# Designing a nanobody against a DUF4178 domain-containing protein from Caenorhabditis tropicalis

Target sequence: MVMIIRRYDIPISYRWYEIVMEIDVQSHVRKIYLDSALVIEDNAYKLIDRRIDIEGKKVLIADCSEKLDYVVTVDDKPLAAHIEDHSKIYSTWEVTLPGGAKTKVVANRKSELETVYFRGKKLPGLTRTSILSGFWKLEWSYQEVEFKIEFRLEGTWSETLVMNKCIVPQFKPSTG

Starting nanobody (numbered sequentially, as is the target): EVQLVESGGGLVQAGGSLRLSCVASGIDSIPKFPAWYRQPPGNERDWVATIYGRRPLYADSVKGRFTVSRDNAKNTLYLQMNSLEPEDTATYYCWDYSTDIWGQGTLVTVSS

Backbone model:
């Protein structure tokens, strides 16, 4: 049995959703999951576009005229372009908590530079601490893990997430 | 080294047409999912059009006026722009999402 697996990470505001498409090459059965829940089961060779609504956004899974190759769009914008536009507003990191659970840290660059979403929720009461001119930090803890986002404005804006003194690379979403 | 080079920009009167080209070099074919973006003066870059295989996709603001196409033999992506309006004035960029490479841009100015 040969399975093709495609993963799509869909950002909508401060939340990230995962679409997983599994295709059994022998049977031609296609299964599409949203955050691990099966939402569509059909025939991969029928070339039928499928729509999933997520938080009022139209997510379309569309044939791109190559066998078993697909494009995903969000409100008619290709997923890669949607992610690029999202990254102008939000910075995203993925961390592994004690016990192995993975979660997201999302920082909003556009509204208030101190707005942070952790585990899908806005962190309350964060107060930035100025380190130097053009250099600030936000700190919080969760389950005895220490988190810090350092912001730096030196010609351009940059952010660095630190978890227990280790730098966390920015999240690298899958686009198929 | 992969490079994307745009050409075909210029000054055109409202209602006119232009055809932009984006030539990919340093690879054997154009990217699988190339895109056109534009940056109006004083604003951020906005997505304009993408072609996935034979399926073109357009921003609402350009549907029916712009056509994206590709010539794989020439490693070239095209943007045919018809019925141009002053609001289409921008620097137009070609983008390859797989390598995250942008071209240098070509200026389109639409006068009234």
């Amino acid at each position: 049995m040969v399975m093709i697996i495609r993963r799509y990470d869909i950002p909508i505001s401060y939340r990230w959703y995962e679409i997983v498409m599994e295709i059994d090459v022998q049977s031609h059965v296609r299964k599409i999951y949203l955050d691990s829940a099966l939402v569509i089961e059909d025939n991969a060779y029928k070339l039928i576009d499928r729509r999933i609504d997520i938080e009022g956004k139209k997510v379309l899974i569309a044939d791109c005229s190559e066998k078993l190759d697909y494009v995903v769009t969000v409100d008619d914008k290709p997923l890669a372009a949607h992610i690029e536009d999202h990254s102008k507003i939000y910075s995203t990191w993925e961390v592994t908590l004690p016990g192995g659970a993975k979660t997201k840290v999302v920082a909003n660059r556009k509204s208030e530079l101190e707005t942070v979403y952790f585990r899908g929720k806005k962190l309350p009461g964060l107060t930035r601490t100025s380190i130097l001119s053009g250099f600030w930090k936000l700190e919080w803890s969760y389950q005895e893990v220490e988190f810090k986002i350092e912001f730096r404005l030196e010609g351009t804006w940059s952010e660095t997430l630190v978890m227990n003194k280790c730098i966390v690379p920015q999240f690298k979403p899958s686009t198929g | 080294e992969v490079q994307l080079v745009e050409s075909g920009g210029g000054l055109v009167q409202a209602g006119g047409s232009l055809r932009l080209s984006c030539v990919a070099s340093g690879i054997d074919s154009i990217p699988k999912f190339p895109a056109w973006y534009r940056q109006p003066p004083g604003n951020e870059r906005d997505w304009v059009a993408t072609i996935y295989g034979r399926r073109p996709l357009y921003a609402d603001s350009v549907k029916g006026r712009f056509t994206v196409s590709r010539d794989n033999a020439k490693n070239t992506l095209y943007l045919q722009m018809n019925s141009l309006e002053p609001e289409d004035t921008a620097t137009y960029y070609c983008w390859d999402y797989s390598t995250d490479i942008w071209g240098q841009g070509t200026l389109v100015t639409v006068s009234s």

All structures and binding outcomes here were predicted computationally, and none was measured.

## Mutant 1: Lys32Tyr and Arg55Leu

With Lys32Tyr in CDR1 and Arg55Leu in CDR2, predicted binding dropped. Both changes removed a positive charge, but neither the mutant nor the starting design could be placed reliably on the target, so there were no contacts to explain the loss. The starting design remained the parent.

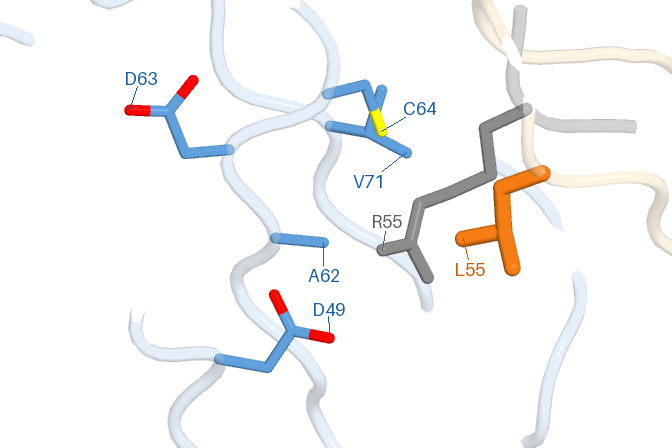
The binder's Arg55Leu change near target Asp49, Asp63 and Cys64, with the old side chain in gray, the new one in orange and target residues in blue. Each close-up shows one of several predicted models, with close polar atoms joined by dashes; only those that persist from model to model count as bonds in the text.

## Mutant 2: Tyr52Phe and Leu57Phe

The mutant carrying Tyr52Phe and Leu57Phe, both in CDR2, was expected to bind more strongly than the parent. A well-defined complex now emerged. Phe52 lay against target Cys64, Asp69, Tyr70 and Val71, while Phe57 covered target Val71, Thr73 and Pro78.

Nonpolar rings probably suited this largely hydrophobic patch, although neither change could be credited alone. Both were carried forward in the new parent.

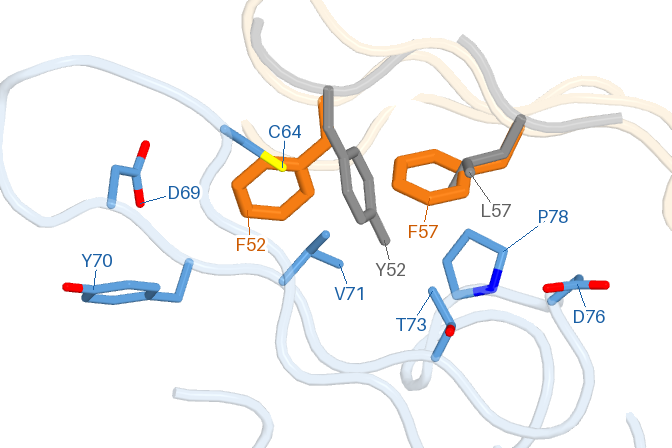
Tyr52Phe and Leu57Phe beside target Cys64, Tyr70, Val71, Thr73 and Pro78.

## Mutant 3: Tyr97Phe

Tyr97Phe, in the binder's CDR3, weakened modelled binding. Tyr97 had rested on target Ala80 and Thr175 and formed a hydrogen bond to the backbone of target Pro173. Phenylalanine, which lacks only the hydroxyl, kept the packing and lost the bond. That polar contact therefore seemed useful, and Tyr97 stayed.

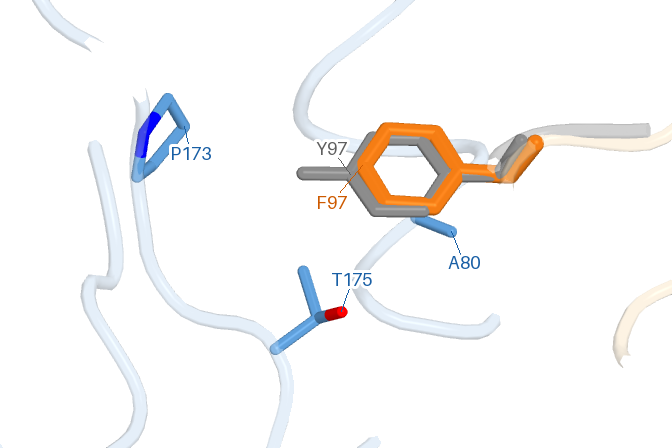
Tyr97Phe with target Ala80, Pro173 and Thr175.

## Mutant 4: Arg55His, Trp95Asn and Tyr97Gln

When Arg55His in CDR2 was combined with Trp95Asn and Tyr97Gln in CDR3, predicted binding fell sharply. In the parent, Arg55 made a salt bridge to target Asp49 and leaned on target Cys64. Trp95 packed against target Ala80 and Glu84, and Tyr97 supplied its own packing and hydrogen bond.

The mutant had no dependable binding arrangement. Losing a charge and two aromatic surfaces together was a plausible cause, but their shares could not be separated. The parent was retained.

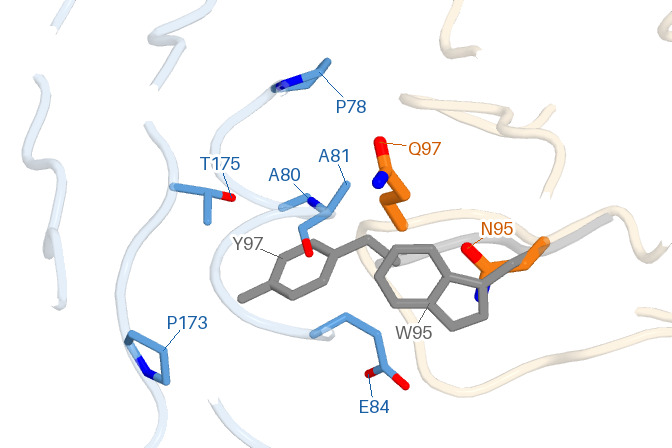
Tyr97Gln and Trp95Asn, laid onto the parent's pose, near target Ala80, Glu84, Pro173 and Thr175.

## Mutant 5: Arg55Tyr

The Arg55Tyr mutant was predicted to bind far more weakly than the parent. This change alone left the complex poorly defined. Tyrosine offers bulk and a hydroxyl but cannot replace arginine's salt bridge to target Asp49, which suggested that the charge pair helped anchor CDR2. Arg55 stayed.

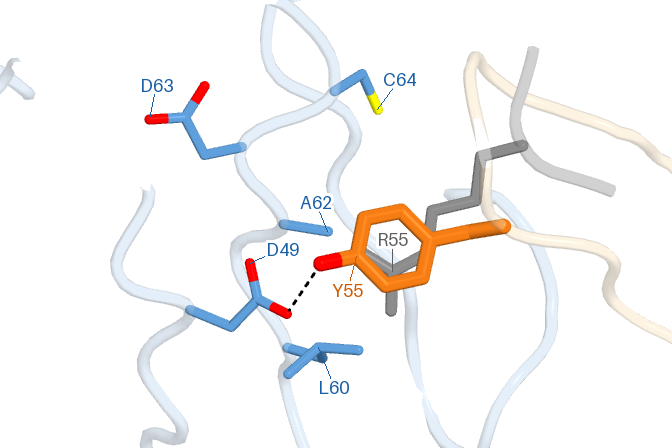
Arg55Tyr beside target Asp49, Asp63 and Cys64.

## Mutant 6: Arg54His, Arg55Lys and Phe57Thr

Arg54His, Arg55Lys and Phe57Thr, all in the binder's CDR2, greatly weakened computed binding. Again no reliable complex formed. Arg54 had only grazed target Cys64 and Glu66, making the other two positions likelier causes.

Lysine kept the charge at 55 but lacked arginine's broad hydrogen-bonding head, and threonine offered much less surface than Phe57 had to target Val71, Thr73 and Pro78. Either could have mattered, and none of the changes was kept.

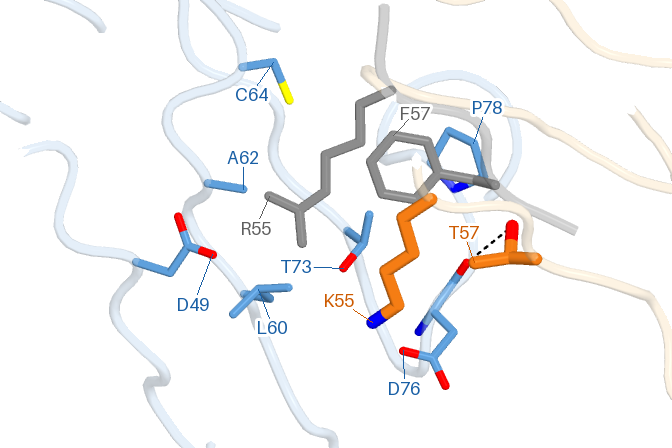
Phe57Thr and Arg55Lys with target Asp49, Cys64, Thr73 and Pro78.

## Mutant 7: Phe33Glu

With Phe33Glu in CDR1, predicted binding rose substantially. Phe33 had only brushed target Thr175, and Glu33 made similarly faint contact with target Val71, Pro78, Leu79 and Ala80. The clearer difference was next door, where the binder's Lys32 gained a salt bridge to target Asp69.

The change may have let the loop settle differently, though the contacts did not fully explain so large a gain. This mutant became the parent.

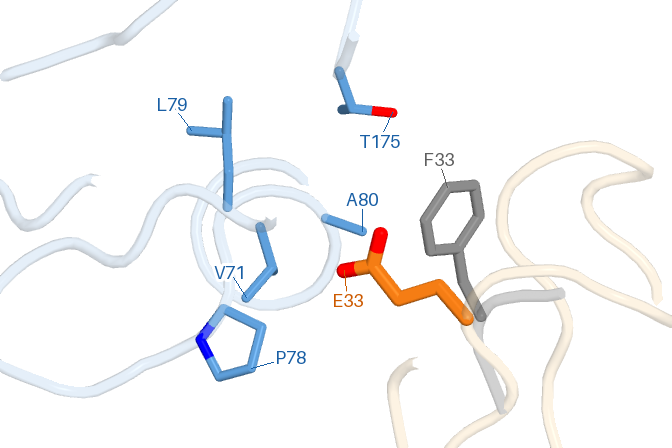
Phe33Glu near target Val71, Pro78, Leu79, Ala80 and Thr175.

## Mutant 8: Pro34Met, Pro56Thr and Tyr97His

The mutant combining Pro34Met in CDR1, Pro56Thr in CDR2 and Tyr97His in CDR3 was expected to bind more strongly than the parent. Positions 34 and 56 made no consistent target contact before or after, although replacing prolines can alter loop shape. His97 gave up tyrosine's packing and its bond to target Pro173, and hydrogen-bonded to target Thr175 instead.

Elsewhere in the binder, Arg45 gained a salt bridge to target Glu84, and Asp100 no longer sat near that like charge. Glu44 now packed on target Lys88, and Lys32 on target Asp69, while Phe52 lost its packing on Asp69 and Trp95 its packing on Glu84. Better charge matching may have helped, but no single change could claim the gain. All three entered the new parent.

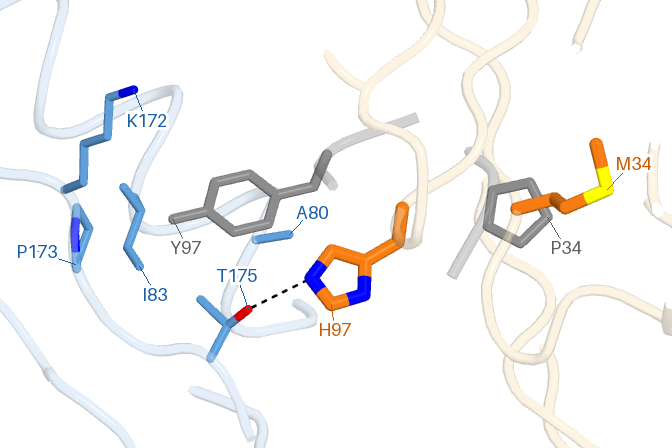
Tyr97His and Pro34Met with target Ala80, Pro173 and Thr175.

## Mutant 9: Arg55Trp and His97Phe

Arg55Trp and His97Phe in the binder greatly weakened predicted binding. Arg55 had by now bridged to both Asp49 and Asp63 of the target and hydrogen-bonded to the Asp63 backbone, whereas Trp55 merely rested on target Cys64. Phe97 traded the hydrogen bond to target Thr175 for packing on Ala80 and Thr175.

The binder's Trp102 gained contact with target Glu84, but Arg45 lost its salt bridge there, and the packing by Lys32 and Glu44 disappeared. As mutants 3 and 5 had suggested, rings seemed poor substitutes for these polar contacts. The parent stood.

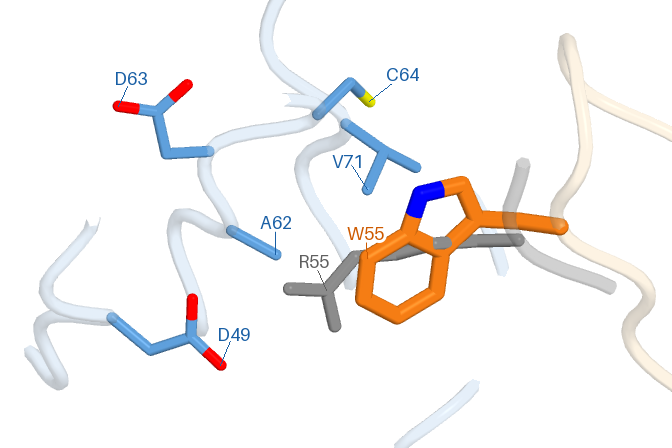
Arg55Trp beside target Asp49, Asp63 and Cys64.

## Mutant 10: Lys32Phe and His97Asp

With Lys32Phe and His97Asp, modelled binding dropped. Phe32 packed on target Cys64, Ser65 and Asp69 but could not keep lysine's salt bridge to Asp69. Asp97 lost the hydrogen bond to target Thr175 and found no lasting partner.

The new packing, including the binder's Arg54 on target Ser65, apparently did not compensate. Which change cost more was unresolved, and neither was kept.

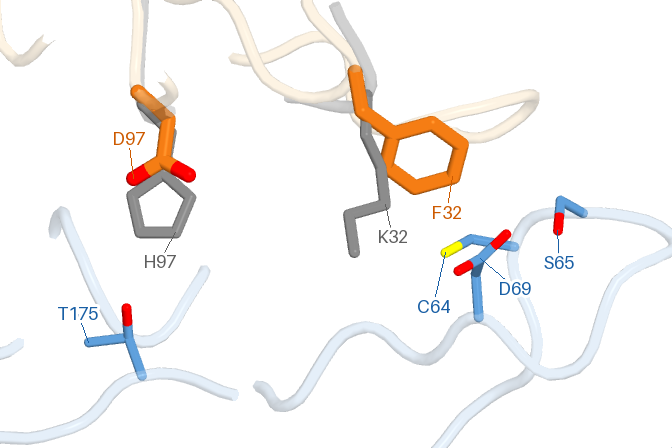
Lys32Phe and His97Asp with target Cys64, Ser65, Asp69 and Thr175.

## Mutant 11: Glu33Ile, Phe52Asn and Arg54Ser

The mutant with Glu33Ile, Phe52Asn and Arg54Ser was predicted to bind far more weakly than the parent. It could not be positioned with confidence. In the parent, Glu33 only skimmed target Pro78 and Ala80, but Phe52 covered target Cys64, Tyr70 and Val71. Arg54 formed a salt bridge to target Asp63, packed on target Cys64 and made a backbone-to-backbone hydrogen bond with it.

Shrinking both CDR2 side chains probably removed useful surface, and replacing Glu33 may have undone its indirect benefit. The parent was unchanged.

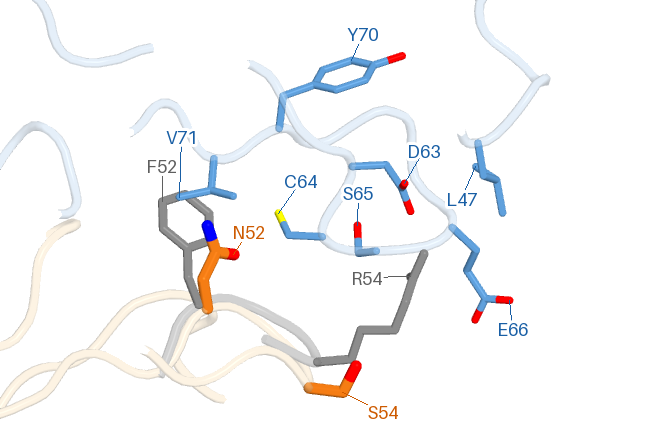
Phe52Asn and Arg54Ser, laid onto the parent's pose, near target Asp63, Cys64, Tyr70 and Val71.

## Mutant 12: Arg54His

Arg54His in the binder left predicted binding about the same. His54 replaced the salt bridge to target Asp63 with a hydrogen bond, kept the backbone bond to target Cys64, and packed on Cys64 and Ser65. Position 54 thus appeared not to need a positive charge while these other contacts survived. With no clear gain, Arg54 stayed.

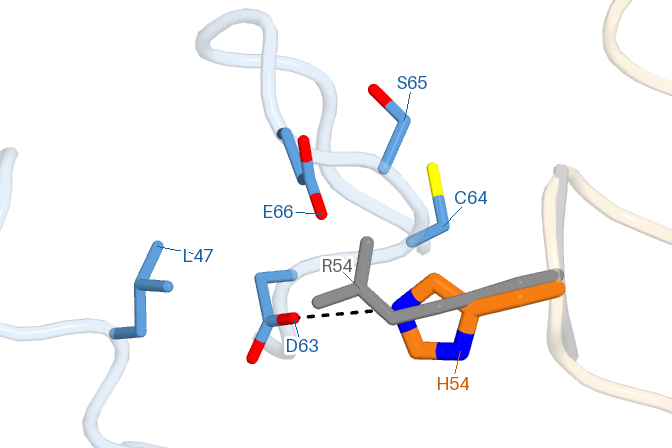
Arg54His beside target Asp63, Cys64 and Ser65.

## Mutant 13: Phe52Asn and Phe57Val

When Phe52Asn was paired with Phe57Val, computed binding fell steeply. Asn52 still touched target Cys64 and gained a hydrogen bond to the backbone of target Tyr70, but it no longer packed on Tyr70 or Val71. Val57 reached only target Pro78, losing Val71 and Thr73.

The binder's Arg54 also lost its salt bridge and backbone bond, and Glu44 lost a salt bridge to target Lys110. Together the two rings seemed to seat the loop and support contacts beyond their own. Both phenylalanines stayed.

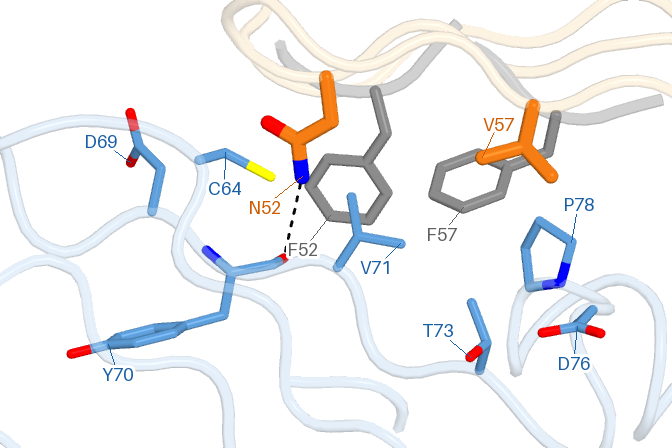
Phe52Asn and Phe57Val with target Cys64, Tyr70, Val71, Thr73 and Pro78.

## Mutant 14: Lys32Glu and Arg54Tyr

The mutant carrying Lys32Glu and Arg54Tyr was expected to bind on par with the parent. Glu32 put a like charge beside target Asp69 where a salt bridge had been. Tyr54 hydrogen-bonded to target Asp63, packed along Asp63, Cys64 and Ser65, and preserved the backbone bond to Cys64.

Either tyrosine's broader packing offset the charge penalty, or the Lys32 salt bridge contributed little. Neither change was carried forward.

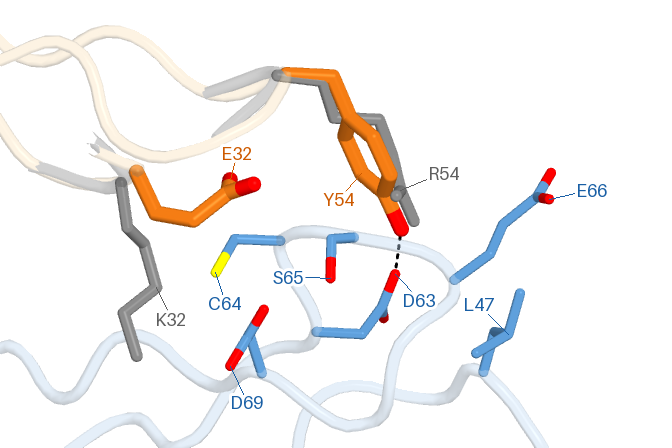
Arg54Tyr and Lys32Glu near target Asp63, Cys64, Ser65 and Asp69.

## Mutant 15: Thr50Tyr

Thr50Tyr, in the binder's CDR2, left modelled binding essentially unchanged. Threonine and tyrosine both packed on target Pro78, so the larger ring found no new partner. The binder's Phe52 regained contact with target Asp69, while Glu44 lost its salt bridge to target Lys110. Thr50 was retained.

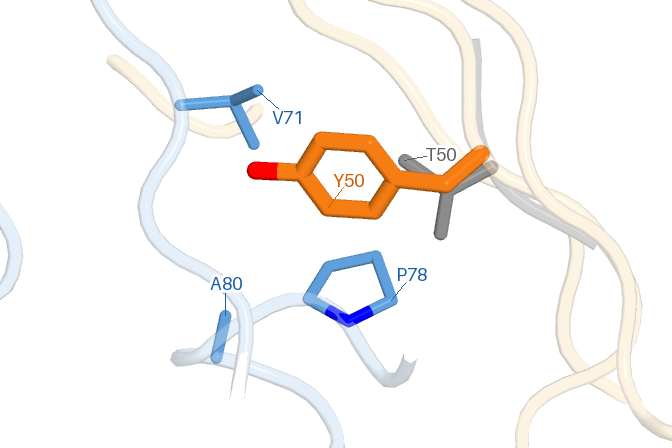
Thr50Tyr beside target Val71, Pro78 and Ala80.

## The final design and what the target favors

The best design was mutant 8, which carried Phe33Glu, Pro34Met, Tyr52Phe, Pro56Thr, Leu57Phe and Tyr97His. It had a confidently modelled interface and was predicted to bind far better than the start.

Final sequence: EVQLVESGGGLVQAGGSLRLSCVASGIDSIPKEMAWYRQPPGNERDWVATIFGRRTFYADSVKGRFTVSRDNAKNTLYLQMNSLEPEDTATYYCWDHSTDIWGQGTLVTVSS

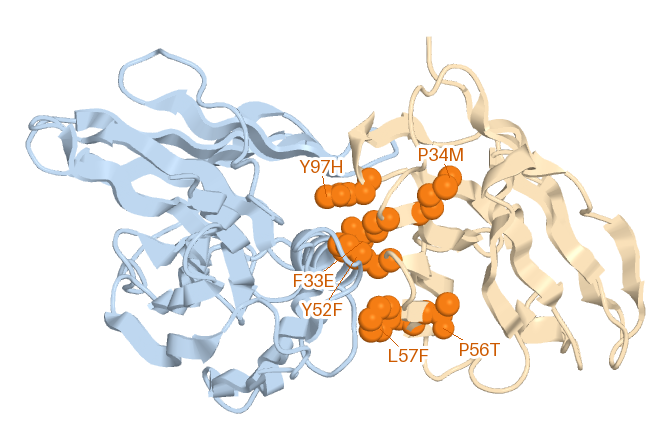
The whole final complex, with the target in pale blue, the binder in pale orange and the side chains that differ from the start as orange spheres.

The predictions favored an interface centred on CDR2. They preferred large nonpolar rings at binder positions 52 and 57, covering the target strand around Val71 and nearby Pro78, and arginine at 55, facing target Asp49 and Asp63. Position 54 accepted arginine, histidine or tyrosine, each engaging target Asp63 and keeping the backbone bond to Cys64, and position 50 accepted either threonine or tyrosine.

Outside that loop, they favored Glu33, apparently for an indirect effect, and a side chain at 97 able to hydrogen-bond to target Pro173 or Thr175. Lys32 complemented target Asp69 but was not indispensable. Trp95 lay on target Ala80, and the binder's framework completed the interface: Tyr37 and Arg45 met target Glu84, Glu44 and Asp46 paired with target Lys110 and Lys88 respectively, and Trp47 covered target Lys77, Pro78 and Ala81. None of these contacts was tested alone.

The predictions argued against replacing Arg55, shrinking the phenylalanines at 52 and 57, or giving up the hydrogen bond at 97 in exchange for packing alone.